Biochemist: The target is the Halobacterial output domain-containing protein from Haloarculaceae, possibly just one domain of it: MRTRSMGEPQSASQAVVEAVAARAGVDPLELETPLYDAIDPDELDALLEGTNRGGRSPVEVTLRYNGYMVTVDGDLTVTITE

The starting nanobody, numbered sequentially along its chain, is: QVQLVESGGGVVQPGRSLRLSCAASGSTFRIYDMGWYRQAPGKQRELVASINLIDGETNYADSVKGRFTISRDNSKNTMYLQMNSLKPEDTAVYYCYAIVLVPSPPPTIVKLRYWGQGTQVTVSS

Computed backbone of the complex, before any changes:
Amino acid sequence: MRTRSMGEPQSASQAVVEAVAARAGVDPLELETPLYDAIDPDELDALLEGTNRGGRSPVEVTLRYNGYMVTVDGDLTVTITE
Amino acid sequence: QVQLVESGGGVVQPGRSLRLSCAASGSTFRIYDMGWYRQAPGKQRELVASINLIDGETNYADSVKGRFTISRDNSKNTMYLQMNSLKPEDTAVYYCYAIVLVPSPPPTIVKLRYWGQGTQVTVSS
Repeated sequence: MRTRSMGEPQSASQAVVEAVAARAGVDPLELETPLYDAIDPDELDALLEGTNRGGRSPVEVTLRYNGYMVTVDGDLTVTITE
Repeated sequence: QVQLVESGGGVVQPGRSLRLSCAASGSTFRIYDMGWYRQAPGKQRELVASINLIDGETNYADSVKGRFTISRDNSKNTMYLQMNSLKPEDTAVYYCYAIVLVPSPPPTIVKLRYWGQGTQVTVSS
């Protein structure tokens, strides 16, 4: 579960890194592998940019990252299943 | 990049049939898998049927086996769901989905799941 706030991530790549670090109980800088080993962060951000207007995003992205299976949508909601 | 357009929903009496269509367009990558989910009021979205577009394998929820048939027309990137012997419990919004696999730095493959906007199916007397 994720609560939005003034410090809320502005990109899908930031949302993924922050959610996984939080799930692992570490600072984002302590994560073992960087996001770009799993996906080009700029491509991830571009895929989800502009897809969240007016409701549920029509696309969801799933990738393996730091030992987790991670899904992110256009609302920047991150779901971790491992 | 992928757009999905559902059609064929409507209101029918129990025991009748409907055929849903899902047309996919706009993909620069090969669609790997397609299918249907449905969501009834107050329930979670559930898988109804799927078809792997690489090998043609199909899968069905137990509640629809023998009544529903998923198929495709490769020439049009269109998938169909033939729904026979409809029951009131089949009432739901039916959502088409498509899965695209996108290359990423090896060995990683990224999965994209696209959704349609949904089409209502209502079965009542």

Structural biologist: All the structures and outcomes here are computed predictions, and none has been checked by experiment.

Biochemist: The first candidate is V110R. In the nanobody's CDR3 loop, Val110 rests against target Ile39. Quick check: gain, loss or wash?

Structural biologist: A large predicted loss, with no reliable binding arrangement. Arginine probably puts too much length and charge against a hydrophobic patch.

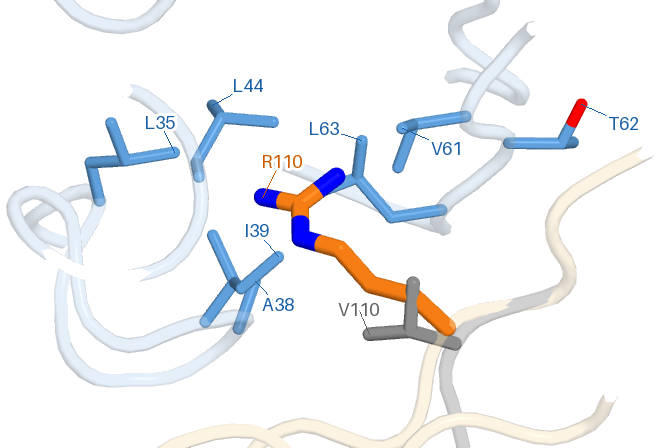
V110R laid onto the parent's pose near target Ile39, Val61 and Leu63, with the old side chain gray, the new one orange and target residues blue. Each close-up shows one of several predicted models, with close polar atoms joined by dashes; a bond that most other predictions lack is treated as absent in the text.

Biochemist: Next, S104G with V110I, both in CDR3. Ser104 hydrogen-bonds to the backbone of target Ala38, and Val110 meets target Ile39. Should this count as gaining binding?

Structural biologist: Yes, it is predicted to gain, and it becomes the parent sequence. Gly104 only grazes Ala38, while Ile110 keeps the Ile39 contact. Binder Pro105 now leans on target Ala38, and framework Trp115 on target Glu60. Extra hydrophobic bulk or a freer loop could help, but neither change can take the credit alone.

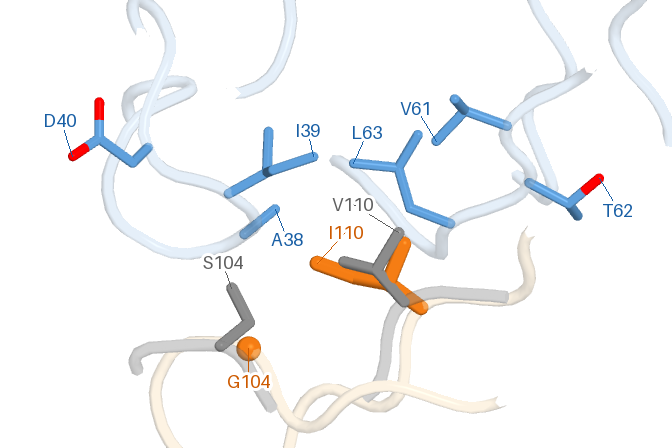
V110I and S104G near target Ala38, Ile39 and Leu63.

Biochemist: Tyr114, at the end of CDR3, lies against target Val59. Is Y114I an improvement?

Structural biologist: No, a predicted regression. Ile114 loses that contact and just brushes target Pro58, although binder Arg113 gains contact with target Glu60. A short, branched side chain may cover this surface less well than a ring.

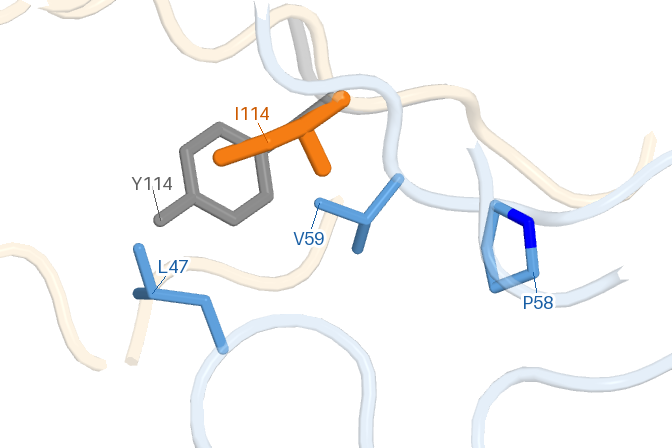
Y114I near target Leu47, Pro58 and Val59.

Biochemist: Now K111R with Y114L. Lys111 in CDR3 makes a backbone-to-backbone hydrogen bond with target Thr62 and also lies against it; Tyr114 covers target Val59. Harmful or helpful?

Structural biologist: Harmful, the prediction says. Arg111 keeps the bond but loses the packing, while Leu114 still reaches Val59. Binder Pro105 picks up target Ile39, and binder Arg113 replaces Trp115 against target Glu60. Either change could be responsible.

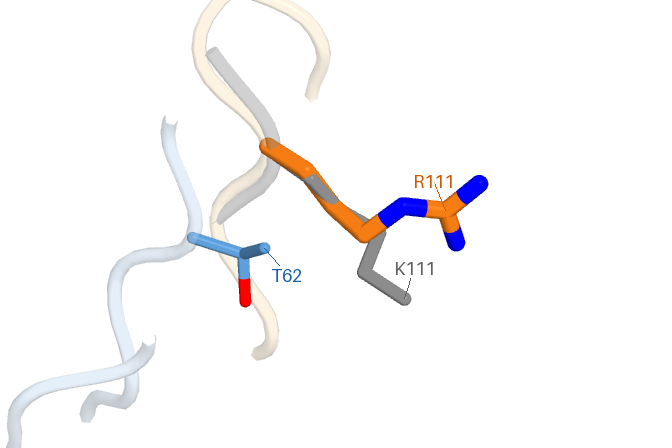
K111R beside target Thr62.

Biochemist: Leu112 in CDR3 nestles against target Leu47 and Val61. Does binding go down with L112S?

Structural biologist: Yes, predicted binding falls sharply, and no dependable pose remains. Leucine bridges a target helix and strand, so it is probably a hydrophobic anchor that small, polar serine cannot replace.

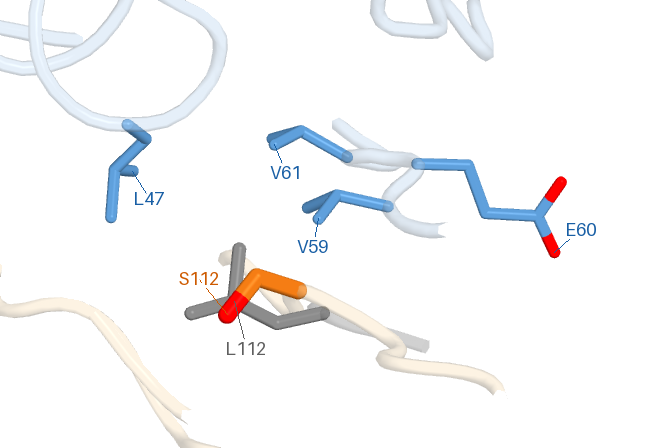
L112S near target Leu47 and Val61.

Biochemist: Pro106 in CDR3 has no lasting contact with the target. Gain, loss or no change from P106G?

Structural biologist: A predicted gain, so Gly106 joins the parent sequence. It makes no lasting contact either, but neighboring Pro105 now reaches target Ile39. Removing one of three consecutive prolines may let the loop settle more comfortably.

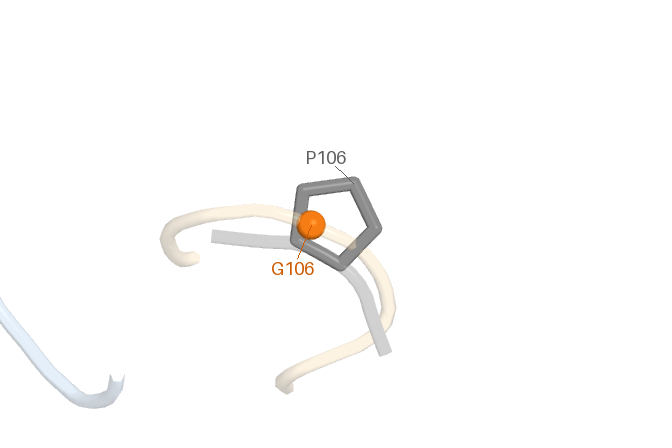
P106G, with no target residue close enough to be drawn.

Biochemist: Thr108 in CDR3 now only skims target Asp37 and Ala38. A quick check on T108M: gain, loss or wash?

Structural biologist: A large predicted loss. The nanobody adopts a different pose, with Met108 against target Ile39, Leu44, Leu47 and Val61. The long, greasy side chain seems to compete for the patch that binder Ile110 and Leu112 occupied, so its new contacts come at the expense of the original fit.

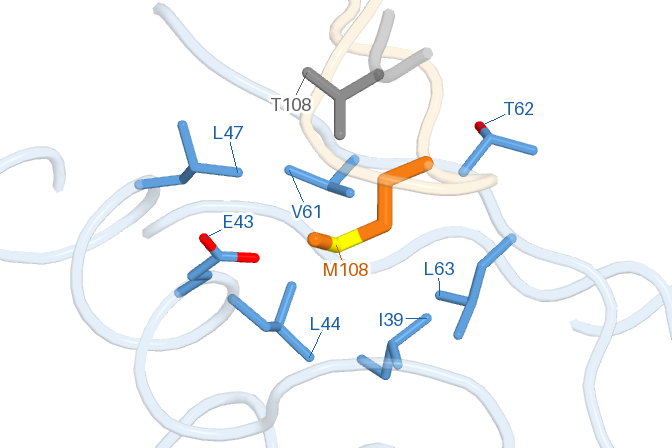
T108M, with the old binder laid onto the new pose, near target Ile39, Leu44, Leu47 and Val61.

Biochemist: Y114I returns, this time alongside the inherited Gly106. Tyr114 still rests on target Val59. Is this a gain-of-binding candidate?

Structural biologist: No, it is predicted to lose heavily. Ile114 does reach Val59 this time. Framework Tyr95 hydrogen-bonds to target Arg56, and binder Trp115 trades contact with target Glu60 for Pro58. These contacts don't explain the size of the drop, but both parent sequences favor tyrosine over isoleucine.

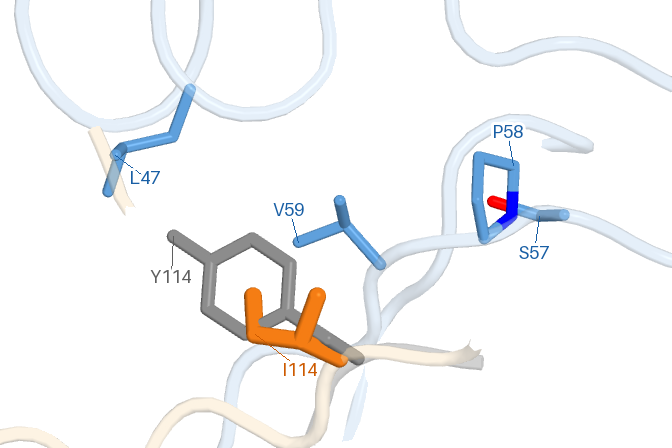
Y114I near target Ser57, Pro58 and Val59.

Biochemist: Take I109L with I110K in CDR3. Ile109 grazes target Thr62, and Ile110 sits on target Ile39. Do they improve binding?

Structural biologist: No, a severe predicted regression, without a trustworthy pose. I suspect the charge at 110, given the arginine result, though I109L cannot be cleared.

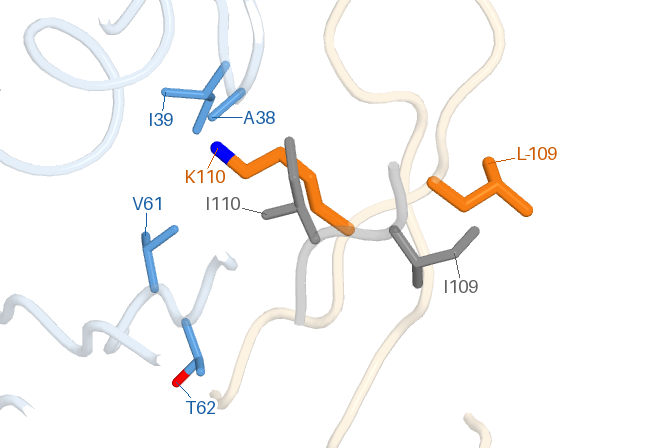
I109L and I110K laid onto the parent's pose near target Ile39, Val61 and Thr62.

Biochemist: Pro105 in CDR3 lies against target Asp37, Ala38 and Ile39. Is P105N harmful or helpful?

Structural biologist: Helpful in the prediction, and it enters the parent sequence. Asn105 still meets Ala38 and Ile39, hydrogen-bonds to the backbone of target Tyr36, and pairs backbone to backbone with Ala38. Binder Thr108 also settles on Ala38, and Ile110 reaches target Leu63. Proline lacks a backbone NH, so replacing it probably lets the loop bond to this end of the target helix.

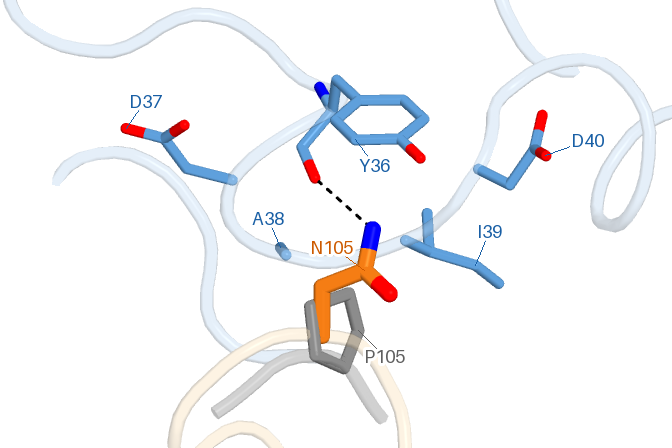
P105N near target Tyr36, Ala38 and Ile39.

Biochemist: Lys111 has both its backbone bond and its packing with target Thr62. Does K111G lower binding?

Structural biologist: Yes, predicted binding goes down. The bond survives, but the packing disappears. Lysine's hydrocarbon stem probably contributes, and glycine may also loosen a stretch that pairs with the target's strand.

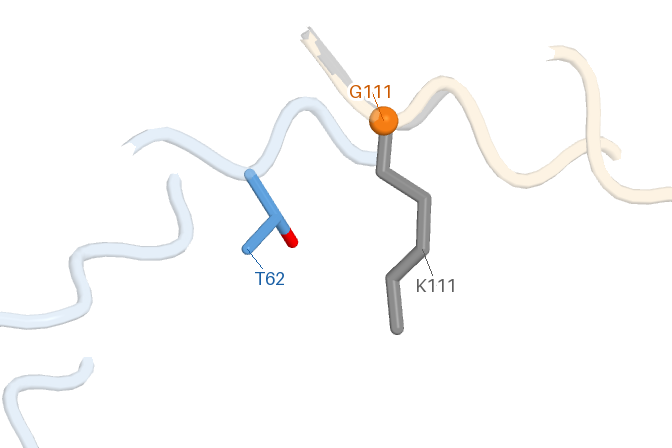
K111G beside target Thr62.

Biochemist: Next, T58I with T108N. The binder's Thr58, in CDR2, has no stable target contact, and Thr108 rests on target Ala38. Gain, loss or no change?

Structural biologist: Essentially no predicted change, so the parent sequence stays. Ile58 remains out of contact. Asn108 keeps Ala38 and adds a hydrogen bond to the backbone of target Asp37, which may only repay the cost of displacing water.

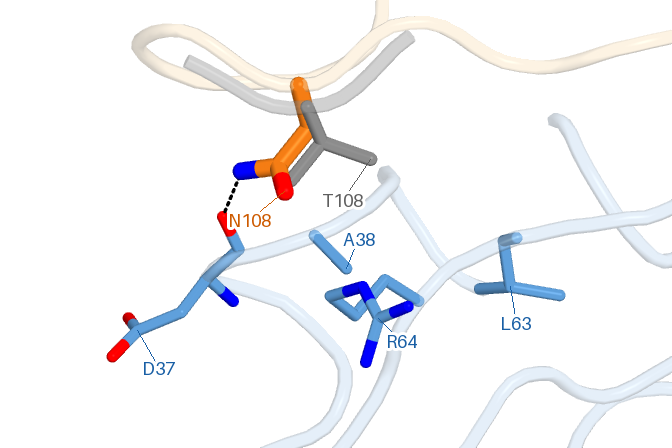
T108N near target Asp37 and Ala38.

Biochemist: Pro107 in CDR3 makes no persistent target contact. Quick check on P107G: gain, loss or wash?

Structural biologist: A predicted wash, and it is not kept. Gly107 stays clear of the target, and binder Asn105 loses its contact with target Ile39. The loop may already have all the freedom it can use.

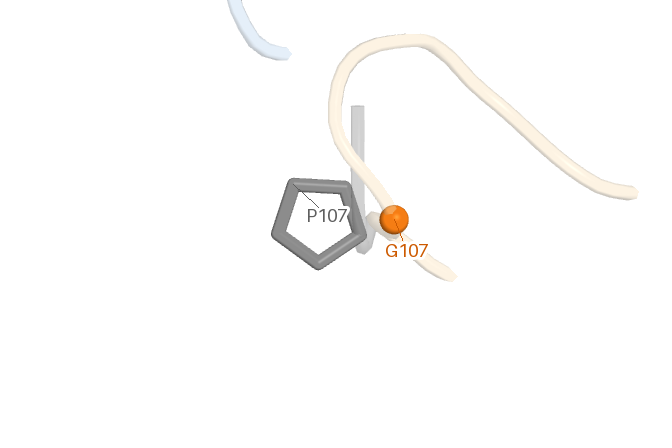
P107G, with no target residue near enough to show.

Biochemist: Now Y32F with T108N. The binder's Tyr32, in CDR1, has no regular contact, while Thr108 touches target Ala38. Would you call this a gain of binding?

Structural biologist: No, predicted binding is about level. Phe32 stays off the interface, and Asn108 again meets Ala38 and bonds to the backbone of target Asp37. In both pairings, asparagine looks tolerated without offering an advantage.

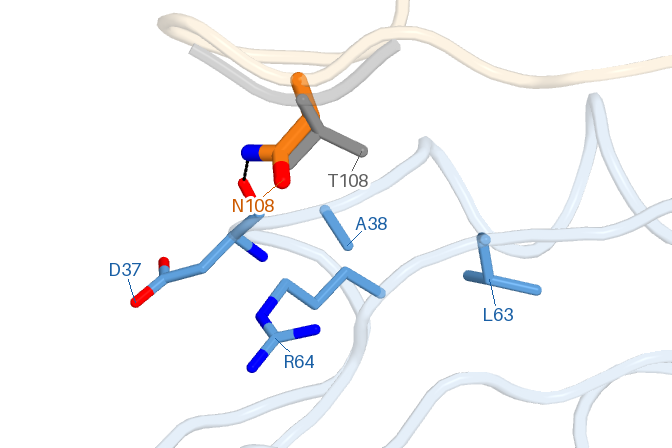
T108N beside target Asp37 and Ala38.

Biochemist: Binder Leu53 in CDR2 has no lasting target contact. Does L53I represent an improvement?

Structural biologist: No, it is predicted to be neither better nor worse. Ile53 makes no lasting contact either, as fits a conservative swap away from the interface.

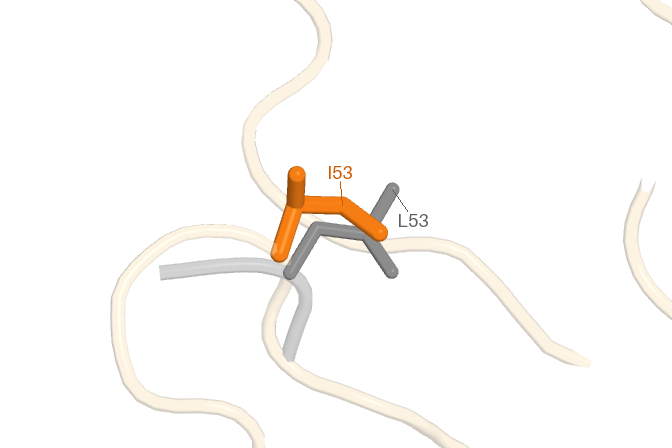
L53I, with no target residue within drawing distance.

Biochemist: Consider I110Y with Y114I. Ile110 touches target Ile39 and Leu63, and Tyr114 touches target Val59. Harmful or helpful?

Structural biologist: Very harmful, by the prediction. Tyr110 keeps those contacts and spreads onto target Leu47 and Val61, while Ile114 merely skims target Ser57, Pro58 and Val59. Binder Asn105 stops packing against target Ala38. Since Y114I is unfavorable by itself, we cannot pin this on Tyr110.

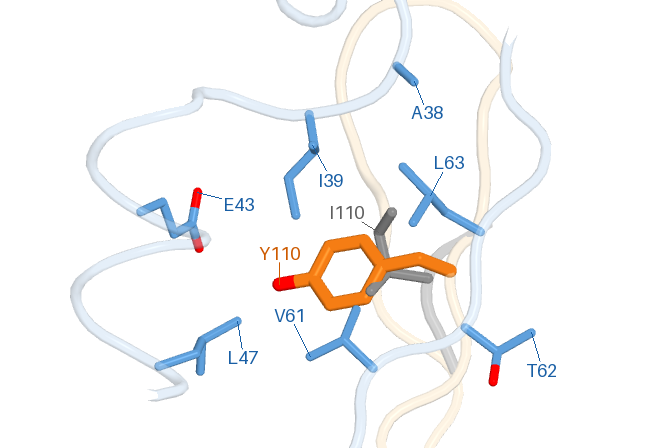
I110Y near target Ile39, Leu47, Val61 and Leu63.

Biochemist: And I110Y with R113L? Ile110 has those same partners, and Arg113 in CDR3 pairs backbone to backbone with target Glu60. Does binding fall?

Structural biologist: Yes, steeply, in the prediction. Leu113 keeps the bond and lies against Glu60. Tyr110 again extends to target Leu47 and Val61, and binder Asn105 again loses its packing on target Ala38. The ring may crowd the space beside binder Leu112, though losing a positive charge near Glu60 could also matter. I110Y never appears alone.

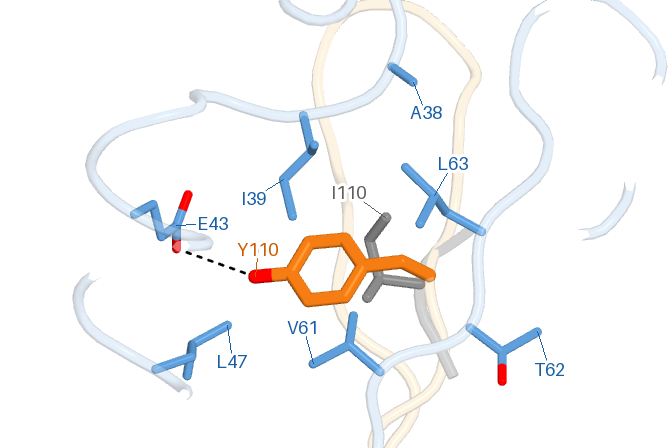
I110Y among target Ile39, Leu47, Val61 and Leu63.

Biochemist: Back to Thr108, resting on target Ala38. Gain, loss or no change from T108F?

Structural biologist: A predicted loss. Phe108 touches target Asp37 as well as Ala38, so lost contact is not the explanation. Taken with methionine and asparagine, it suggests that this spot suits small polar side chains better than large hydrophobic ones.

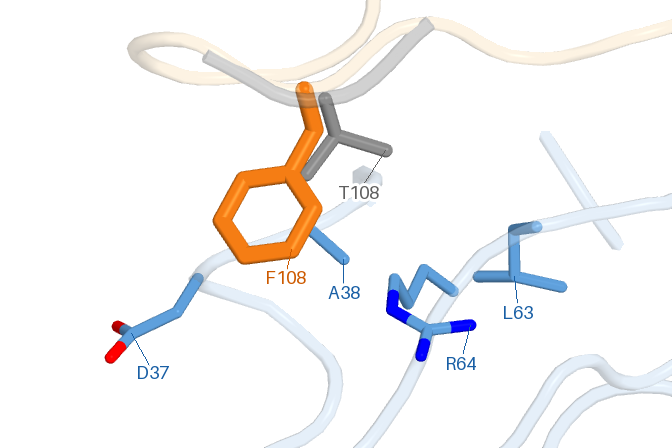
T108F near target Asp37 and Ala38.

Biochemist: Asn105 hydrogen-bonds to the backbones of target Tyr36 and Ala38 and lies against Ala38 and Ile39. Is N105R a gain, a loss or a wash?

Structural biologist: A predicted wash, so asparagine stays. Arg105 preserves those interactions and adds packing and another hydrogen bond with Tyr36. That two such different residues fare alike suggests the shared backbone bonding matters more than the particular side chain.

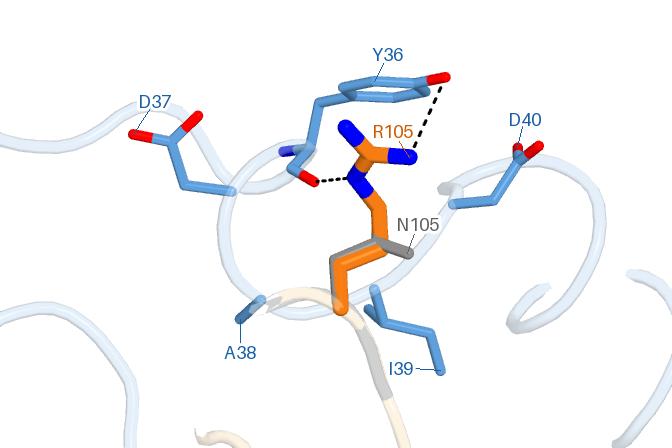
N105R near target Tyr36, Ala38 and Ile39.

Biochemist: Which sequence is best overall?

Structural biologist: The one carrying S104G, P105N, P106G and V110I. It has a confidently modelled interface and is predicted to bind far better than the starting nanobody: QVQLVESGGGVVQPGRSLRLSCAASGSTFRIYDMGWYRQAPGKQRELVASINLIDGETNYADSVKGRFTISRDNSKNTMYLQMNSLKPEDTAVYYCYAIVLVPGNGPTIIKLRYWGQGTQVTVSS

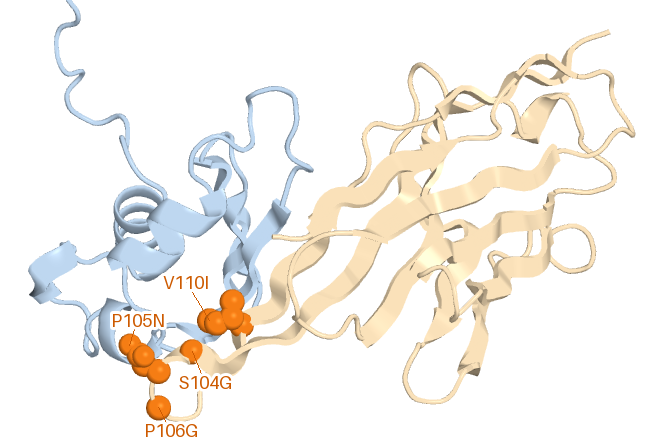
The final complex, with the target pale blue, the binder pale orange and the side chains that differ from the start as orange spheres.

Biochemist: So what does this target want from a binder?

Structural biologist: The predictions favor a CDR3 that runs along the target's strand. Binder Lys111, Arg113 and framework Trp115 make backbone hydrogen bonds with target Thr62, Glu60 and Pro58, respectively, and framework Leu4 adds one to target Ser57. Around that pairing, they favor medium-sized aliphatic side chains on the hydrophobic patch: Ile110 against target Ile39 and Leu63, and Leu112 against target Leu47 and Val61. Lys111 is best left to pack on Thr62, and Tyr114 on target Val59.

Near target Tyr36 and Ala38, they favor a hydrogen-bonding residue such as asparagine or arginine at binder position 105, glycine at 106, and a small polar residue at 108. They disfavor charge and probably large rings at 110, serine at 112, glycine at 111, isoleucine at 114, and bulky hydrophobic side chains at 108. Extra contacts appear to help only when they preserve the fit of the rest of the loop.